Substitutions in a nanobody designed against RstA

A phenylalanine projects from a helix of the target, the DNA-binding transcriptional regulator RstA from Roseobacteraceae, with charged side chains farther along the helix and hydrophobic ones nearby. This is the site of the modelled nanobody interface. All structures and outcomes described here come from computation, and none has been measured in an experiment.

Target sequence: MLIVESDAALGRVWQRHLERHGIWVRLEHDQQGALDALGAMRCDLIILDIILTRSSAFAIADAAERRFPGVPILFVSKTSFFSDGSVFGLCANARAFVSADTPPDDLTAMVEHYARSG

Starting nanobody: QVQLQESGGGLVQAGGSLRLSCAASGSIISNYVVGWYRQAPGKQRELVAVITRRGAAAADSVKGRFTISRDNAKNTVYLQMDSLRPEDTAVYYCNAQSSVYSNGDYWGQGTQVTVSS

Computed backbone of the complex, before any changes:
């Protein structure tokens, strides 16, 4: 699976928890890294921060859909941007929108759920 | 590569409306994810609306008041701003980002919107 998060410390927290559960995780911080990962590996689930430094999360989501049709995307955000569910209209592969404050064990359970459902 | 030019900013009274335009040249704007951002003095730049090939949405802070749209014939993206408030005062920027090329992050020069009470 792929994580795209500009906050390296936060991304490593998520990565460590997921790897503890036997999930192979690639962590990237921007669009360049995300596009490289999408070209170099199979991707069965993506955690994607809506707010990225110098990158558009929605451009990354579009690239992921083109490369892996149906790949589930879990959007995360430190703040509420699209609380009415409109994010699901921007990206066909959006499956959830979660707070970046979500406990890592809860995030891991969501990853396991959506990766097996897809 | 795409070049972006914003227009339509200005001074407006609270409760008023403005339509911002982001005219694109050098490339077809519908090939990009386009966002409108704003930055007030002393604040961080914030996303206010985005349009993708799948749809469009406004951020919670402006939902119901701002609408993003695209006119492919004119190669232009718009931000319709209704029920304007003094807190909407900012420089508004158009951004286009390619989902294909990682170096395809393009910004306009910005247009000032000032909302008086």
């Amino acid at each position: 699976m792929l994580i795209v998060e500009s906050d390296a410390a936060l991304g490593r927290v998520w990565q460590r928890h997921l790897e503890r559960h036997g999930i192979w995780v690639r962590l990237e911080h921007d669009q360049q890294g995300a596009l490289d990962a999408l070209g170099a590996m199979r991707c069965d689930l993506i955690i994607l921060d809506i707010i990225l430094t110098r990158s558009s999360a929605f451009a990354i989501a579009d690239a992921a859909e083109r490369r892996f049709p149906g790949v589930p995307i879990l959007f995360v955000s430190k703040t509420s941007f699209f609380s009415d569910g409109s994010v699901f209209g921007l990206c066909a592969n959006a499956r959830a929108f979660v707070s970046a404050d979500t406990p890592p064990d809860d995030l891991t359970a969501m990853v396991e759920h959506y990766a097996r459902s897809g | 590569q795409v070049q972006l030019q914003e227009s339509g900013g200005g001074l407006v009274q609270a409760g008023g409306s403005l339509r911002l335009s982001c005219a694109a040249s050098g490339s077809i704007i519908s090939n990009y994810v386009v966002g409108w951002y704003r930055q007030a003095p002393g604040k961080q730049r914030e996303l206010v609306a985005v349009i993708t090939r799948r749809g469009a949405a406004a951020a919670d802070s402006v939902k119901g008041r701002f609408t993003i749209s695209r006119d492919n014939a004119k190669n232009t993206v718009y931000l319709q701003m209704d029920s304007l408030r003094p807190e909407d005062t900012a420089v508004y920027y158009c951004n286009a980002q390619s989902s294909v090329y990682s170096n395809g992050d393009y910004w306009g020069q910005g247009t000032q919107v000032t909302v008086s009470s």

Residues are numbered sequentially along each chain, without an antibody numbering scheme. Substitutions are always in the binder. Each variant is compared with the parent sequence, meaning the best design up to that point.

Tyr101Phe + Asp105Asn alters two CDR3 residues, the first grazing target Gln31 and Leu35 and the second grazing target Arg54. The variant is predicted to bind better and becomes the parent sequence. Phe101 stays peripheral, whereas Asn105 hydrogen-bonds to the backbone of target Arg54, which may account for the gain.

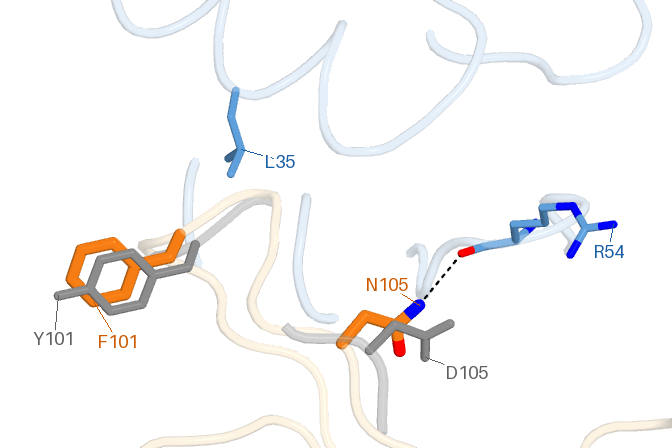
Tyr101Phe + Asp105Asn, with old side chains in gray, new ones in orange and target Leu35 and Arg54 in blue. Only one of the repeated predictions is pictured each time, with dashes for its possible hydrogen bonds; the text follows the consensus of the predictions, so the two can differ.

In Gln97Glu + Val100Thr, the original glutamine lies against target Gln31, Ser55, Ser56 and Ala59, hydrogen-bonding to Gln31 and the Ser56 backbone, while the valine brushes target Leu35. Predicted binding is essentially unchanged, and the parent sequence stays. Glu97 gives up Gln31 and Ala59 but adds a hydrogen bond to Ser56, perhaps an even trade. Thr100 has no lasting contact.

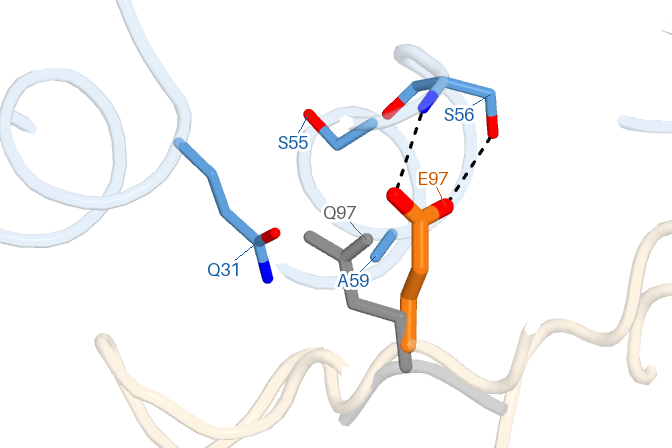
Gln97Glu beside target Gln31, Ser55, Ser56 and Ala59.

Arg53His + Ala56Pro + Ala57Pro changes CDR2, where Arg53 forms salt bridges with target Asp62 and Glu65, Ala56 grazes target Leu90, and Ala57 rests on target Phe82 and Leu90. Predicted binding is much weaker, and no reliable binding geometry emerges. Loss of the positive charge or backbone restriction by the prolines could be responsible.

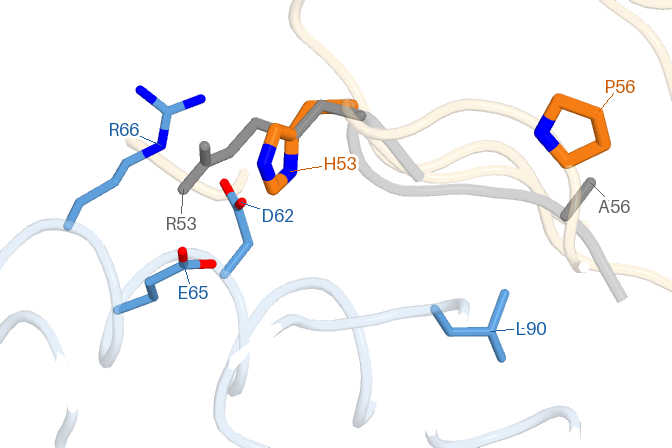
Arg53His + Ala56Pro superimposed on the parent pose, with target Asp62, Glu65, Arg66 and Leu90.

Thr52Ile + Arg53Gln + Ser99Asp replaces the same arginine, a threonine hydrogen-bonded to the target Leu90 backbone, and a serine bonded to target Asp62 and Arg66. Predicted affinity decreases sharply. The complex cannot be placed with confidence, but removing a cation and adding an anion near Asp62 is plausibly unfavorable.

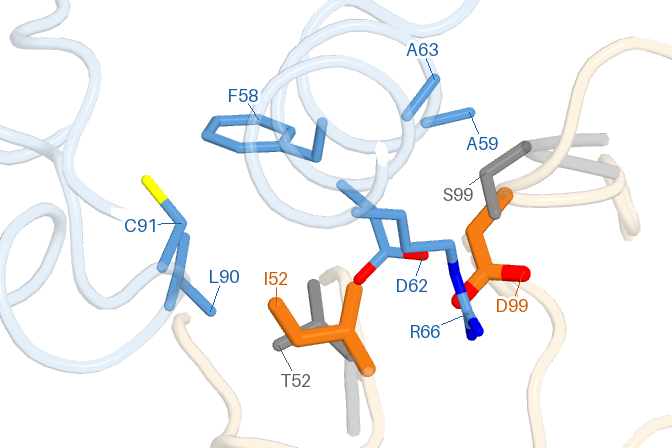
Ser99Asp + Thr52Ile superimposed on the parent pose, near target Phe58, Asp62, Arg66 and Leu90.

Thr52Glu + Ala56Phe + Ala57Phe affects three residues gathered around target Leu90. This variant is predicted to bind far worse, and its position on the target is uncertain. The larger side chains may crowd CDR2, although there are no contacts to confirm this.

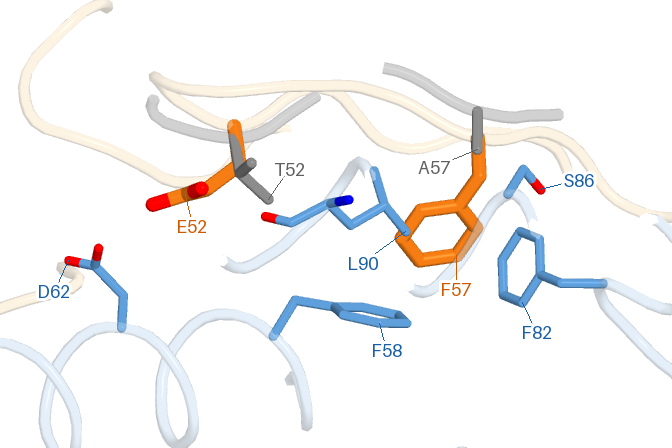
Ala57Phe + Thr52Glu overlaid on the parent pose, with target Phe58, Asp62, Phe82, Ser86 and Leu90.

Val50Leu + Arg54Asn + Ser102Arg replaces a valine against target Phe58 and Leu90, an arginine paired with target Glu65, and a serine against target Gln32. The modelled interface deteriorates. Leu50 additionally reaches target Phe82 and Arg102 pairs with target Asp36, but Asn54 offers only hydrogen bonds to Glu65 and the Leu90 backbone. The lost salt bridge may outweigh the additions.

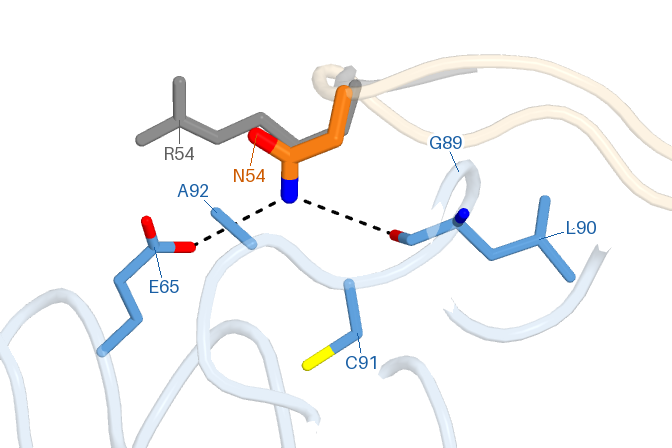
Arg54Asn near target Glu65, Leu90 and Ala92.

Arg53Glu + Ala57Trp + Ala58Pro reverses the charge facing target Asp62 and Glu65 and replaces two alanines near target Phe82. Predicted binding is far weaker, with no dependable model of the complex. Repulsion between carboxylates is a likely contributor, though the bulky tryptophan and the proline may also matter.

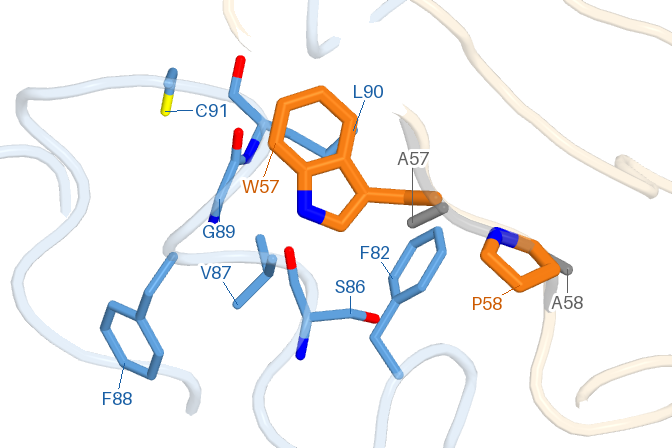
Ala57Trp + Ala58Pro overlaid on the parent pose, near target Phe82, Ser86, Val87 and Leu90.

In Thr52Ser + Arg53Tyr + Ser102Phe, the outgoing residues contact target Leu90, the Asp62 and Glu65 pair, and Gln32, respectively. Predicted affinity decreases greatly, and the binding arrangement is unresolved. Tyrosine cannot reproduce the arginine's salt bridges, which is one possible cause.

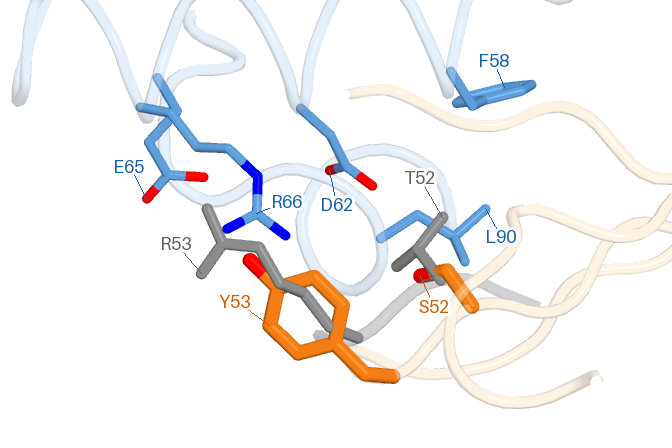
Arg53Tyr + Thr52Ser with target Phe58, Asp62, Glu65, Arg66 and Leu90.

Thr52Tyr + Asn105Glu exchanges two residues that hydrogen-bond to the target backbone, at Leu90 and Arg54. The modelled interface deteriorates markedly. Tyr52 now bonds to target Asp62 and Glu105 to the target Ser55 backbone. Binder Arg53 no longer lies against Asp62, suggesting that the tyrosine ring intrudes on its space.

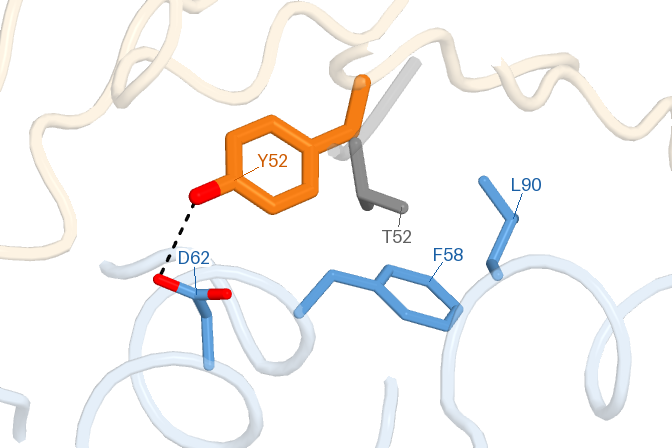
Thr52Tyr among target Phe58, Asp62 and Leu90.

Ala57Leu + Gln97Glu + Phe101Ser + Asn103Asp spans two loops. The alanine meets target Phe82 and Leu90, the glutamine meets target Gln31, Ser55, Ser56 and Ala59, the phenylalanine skims target Gln31 and Leu35, and the asparagine has no stable partner. Predicted affinity increases, and all four substitutions enter the parent sequence. Leu57 extends to target Ser86 and Val87, and the Ser101 backbone bonds to Gln31. Either could help, even as binder Thr52 loses its hydrogen bond to Leu90.

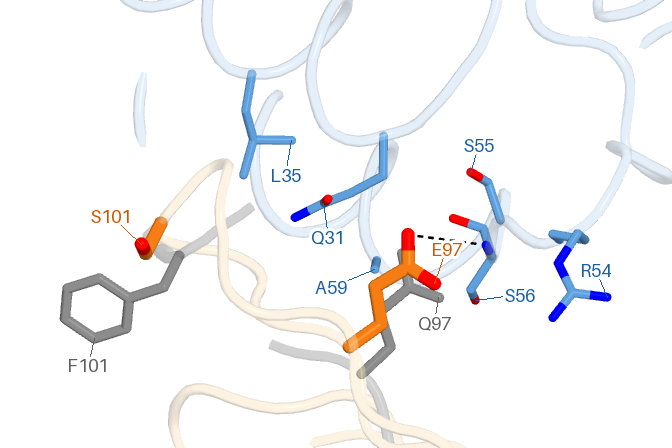
Gln97Glu + Phe101Ser near target Gln31, Leu35, Ser55, Ser56 and Ala59.

Ala56Trp + Ser102Gly enlarges a residue at the edge of target Leu90 and removes a side chain that touches target Gln32 and bonds to Asp36. Predicted affinity is about the same, so neither substitution is kept. Trp56 and Gly102 make only glancing contact, suggesting that these positions have some latitude.

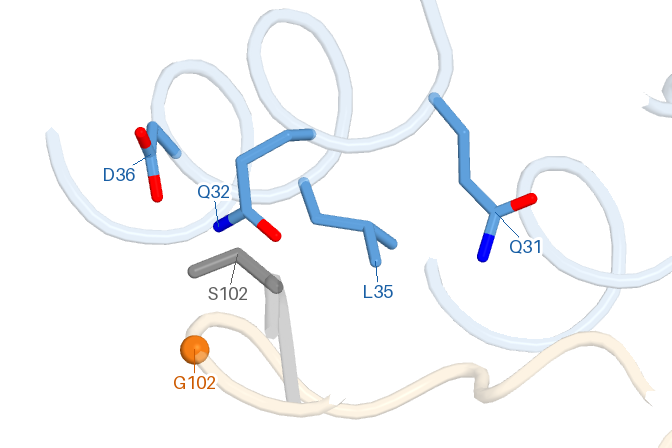
Ser102Gly beside target Gln31, Gln32, Leu35 and Asp36.

Arg53His + Arg54Tyr + Leu57Ile + Ser98His replaces both arginines facing the target's acidic pair, the leucine in the hydrophobic patch around target Phe82, and a serine whose backbone bonds to target Gln31. The variant is predicted to bind much worse. Ile57 and His98 preserve the earlier contacts, but His53 and Tyr54 hardly engage the target, so the missing salt bridges are the likeliest explanation.

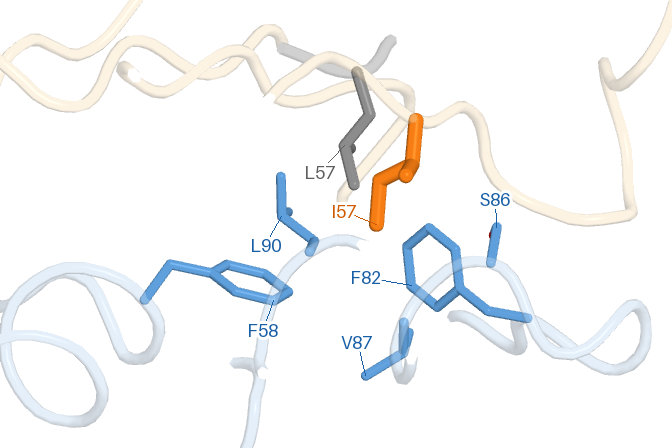
Leu57Ile with target Phe58, Phe82, Ser86, Val87 and Leu90.

In Ser30Glu + Arg54Lys + Ser102Gln, the original residues supply a backbone hydrogen bond to target Arg66, a salt bridge to target Glu65 and a hydrogen bond to target Asp36, respectively. Predicted binding is weaker. Lys54 keeps its salt bridge, but both hydrogen bonds vanish and binder Arg53 separates from Glu65. The cost may be spread over these losses.

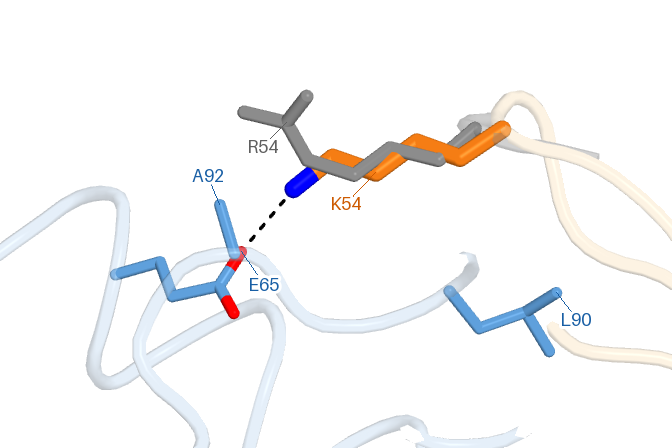
Arg54Lys near target Glu65, Leu90 and Ala92.

Glu97Gln + Val100Asp + Asn105Asp alters a glutamate lying along target Ser55 and Ser56, a valine now against target Arg66, and the asparagine bonded to the target Arg54 backbone. Predicted affinity decreases steeply. Gln97 regains its bond to target Gln31 and Asp100 forms a salt bridge with Arg66, yet Asp105 loses the backbone bond. That loss may contribute, but the contacts do not fully explain so large a drop.

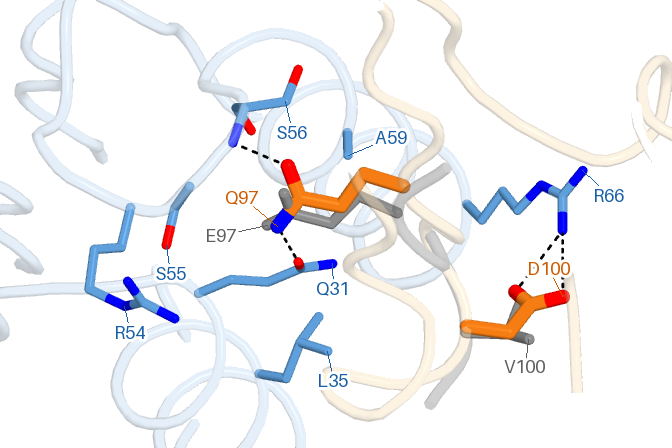
Glu97Gln + Val100Asp near target Gln31, Ser55, Ser56, Ala59 and Arg66.

Ile28Ser + Leu57Ala + Glu97Ser shortens three side chains. The isoleucine has no persistent contact, the leucine touches target Phe82, Ser86, Val87 and Leu90, and the glutamate bonds to the target Ser56 backbone. The modelled interface improves, and this variant becomes the parent sequence. Ser28 remains unengaged, and Ala57 and Ser97 touch less than their predecessors. However, binder Ser99 gains a hydrogen bond to target Arg66 and the binder Gly104 backbone gains one to target Gln31, so a smaller residue 97 may let CDR3 settle more favorably.

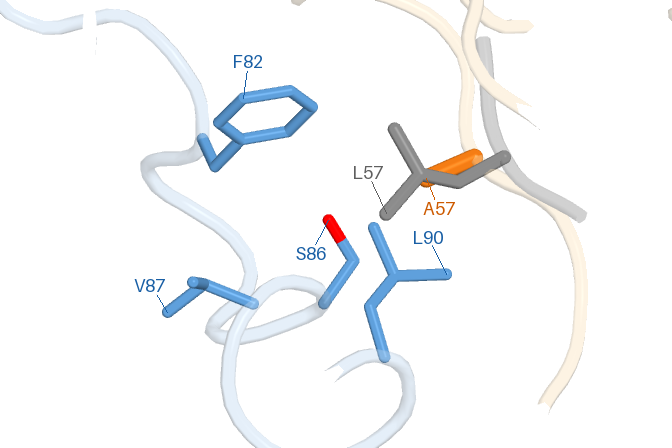
Leu57Ala with target Phe82, Ser86, Val87 and Leu90.

Val33Leu + Ala58Tyr + Ser99Asp replaces a valine on target Phe58 and Ala59, an alanine grazing target Phe82, and the serine bonded to target Asp62 and Arg66. Predicted binding is much weaker. Leu33 keeps the same partners and Tyr58 stays marginal. Asp99 pairs with Arg66 but sits close to Asp62, and binder Arg53 loses its salt bridge to target Glu65, suggesting that the extra carboxylate disturbs this charged cluster.

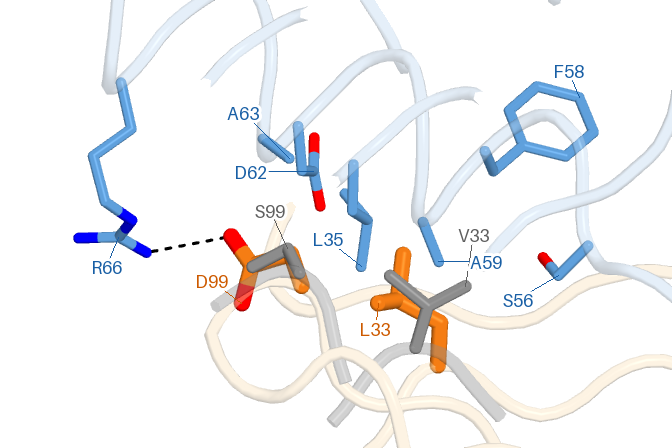
Ser99Asp + Val33Leu near target Phe58, Ala59, Asp62, Ala63 and Arg66.

Thr52Leu + Ser98Ile + Ser101Gly + Asn105Asp changes a threonine now only skimming target Phe58 and Leu90, two serines whose backbones bond to target Gln31, and the asparagine bonded to target Arg54. The variant is predicted to bind far worse. Leu52 rests on Leu90 and Ile98 keeps its bond, but Gly101 and Asp105 lose theirs, and binder Arg53 again parts from target Glu65. These polar losses probably outweigh the added hydrophobic contact.

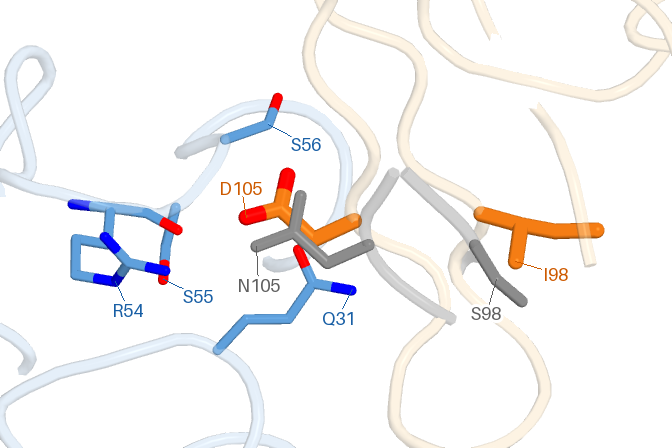
Asn105Asp + Ser98Ile with target Gln31, Arg54, Ser55 and Ser56.

The best design overall carries Ile28Ser + Gln97Ser + Tyr101Ser + Asn103Asp + Asp105Asn relative to the starting nanobody. It is predicted to bind far better than the start, and its interface is modelled with confidence.

Final nanobody: QVQLQESGGGLVQAGGSLRLSCAASGSSISNYVVGWYRQAPGKQRELVAVITRRGAAAADSVKGRFTISRDNAKNTVYLQMDSLRPEDTAVYYCNASSSVSSDGNYWGQGTQVTVSS

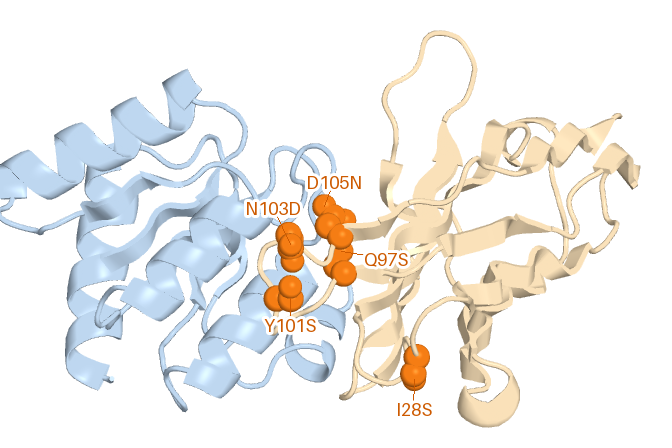
The final complex, with the target in pale blue, the binder in pale orange and side chains that differ from the start as orange spheres.

The predictions favor arginines at binder positions 53 and 54, opposite target Asp62 and Glu65. Every variant replacing either has weaker predicted binding, although each also carries other substitutions. The hydrophobic surface of target Phe58, Phe82 and Leu90 is met by compact aliphatic residues, namely binder Val33, Leu47, Val50 and Ala57, with leucine also accommodated at 57. Framework Asp60 and Lys63 of the binder engage the target loop from Phe81 to Asp84, but alternatives there are untested.

In CDR3, the models favor small, neutral polar residues: serine at 97, Ser99 between target Asp62 and Arg66, and Asn105 at the target Arg54 backbone, with the backbones of binder residues 98, 101 and 104 bonding to target Gln31. They argue against acidic side chains at binder positions 53, 99 and 105, against replacing Thr52, and against proline or aromatic residues at 57 and 58, all inferred from combined substitutions. An added salt bridge or a larger side chain is no assurance of stronger predicted binding when existing polar contacts are lost along the way.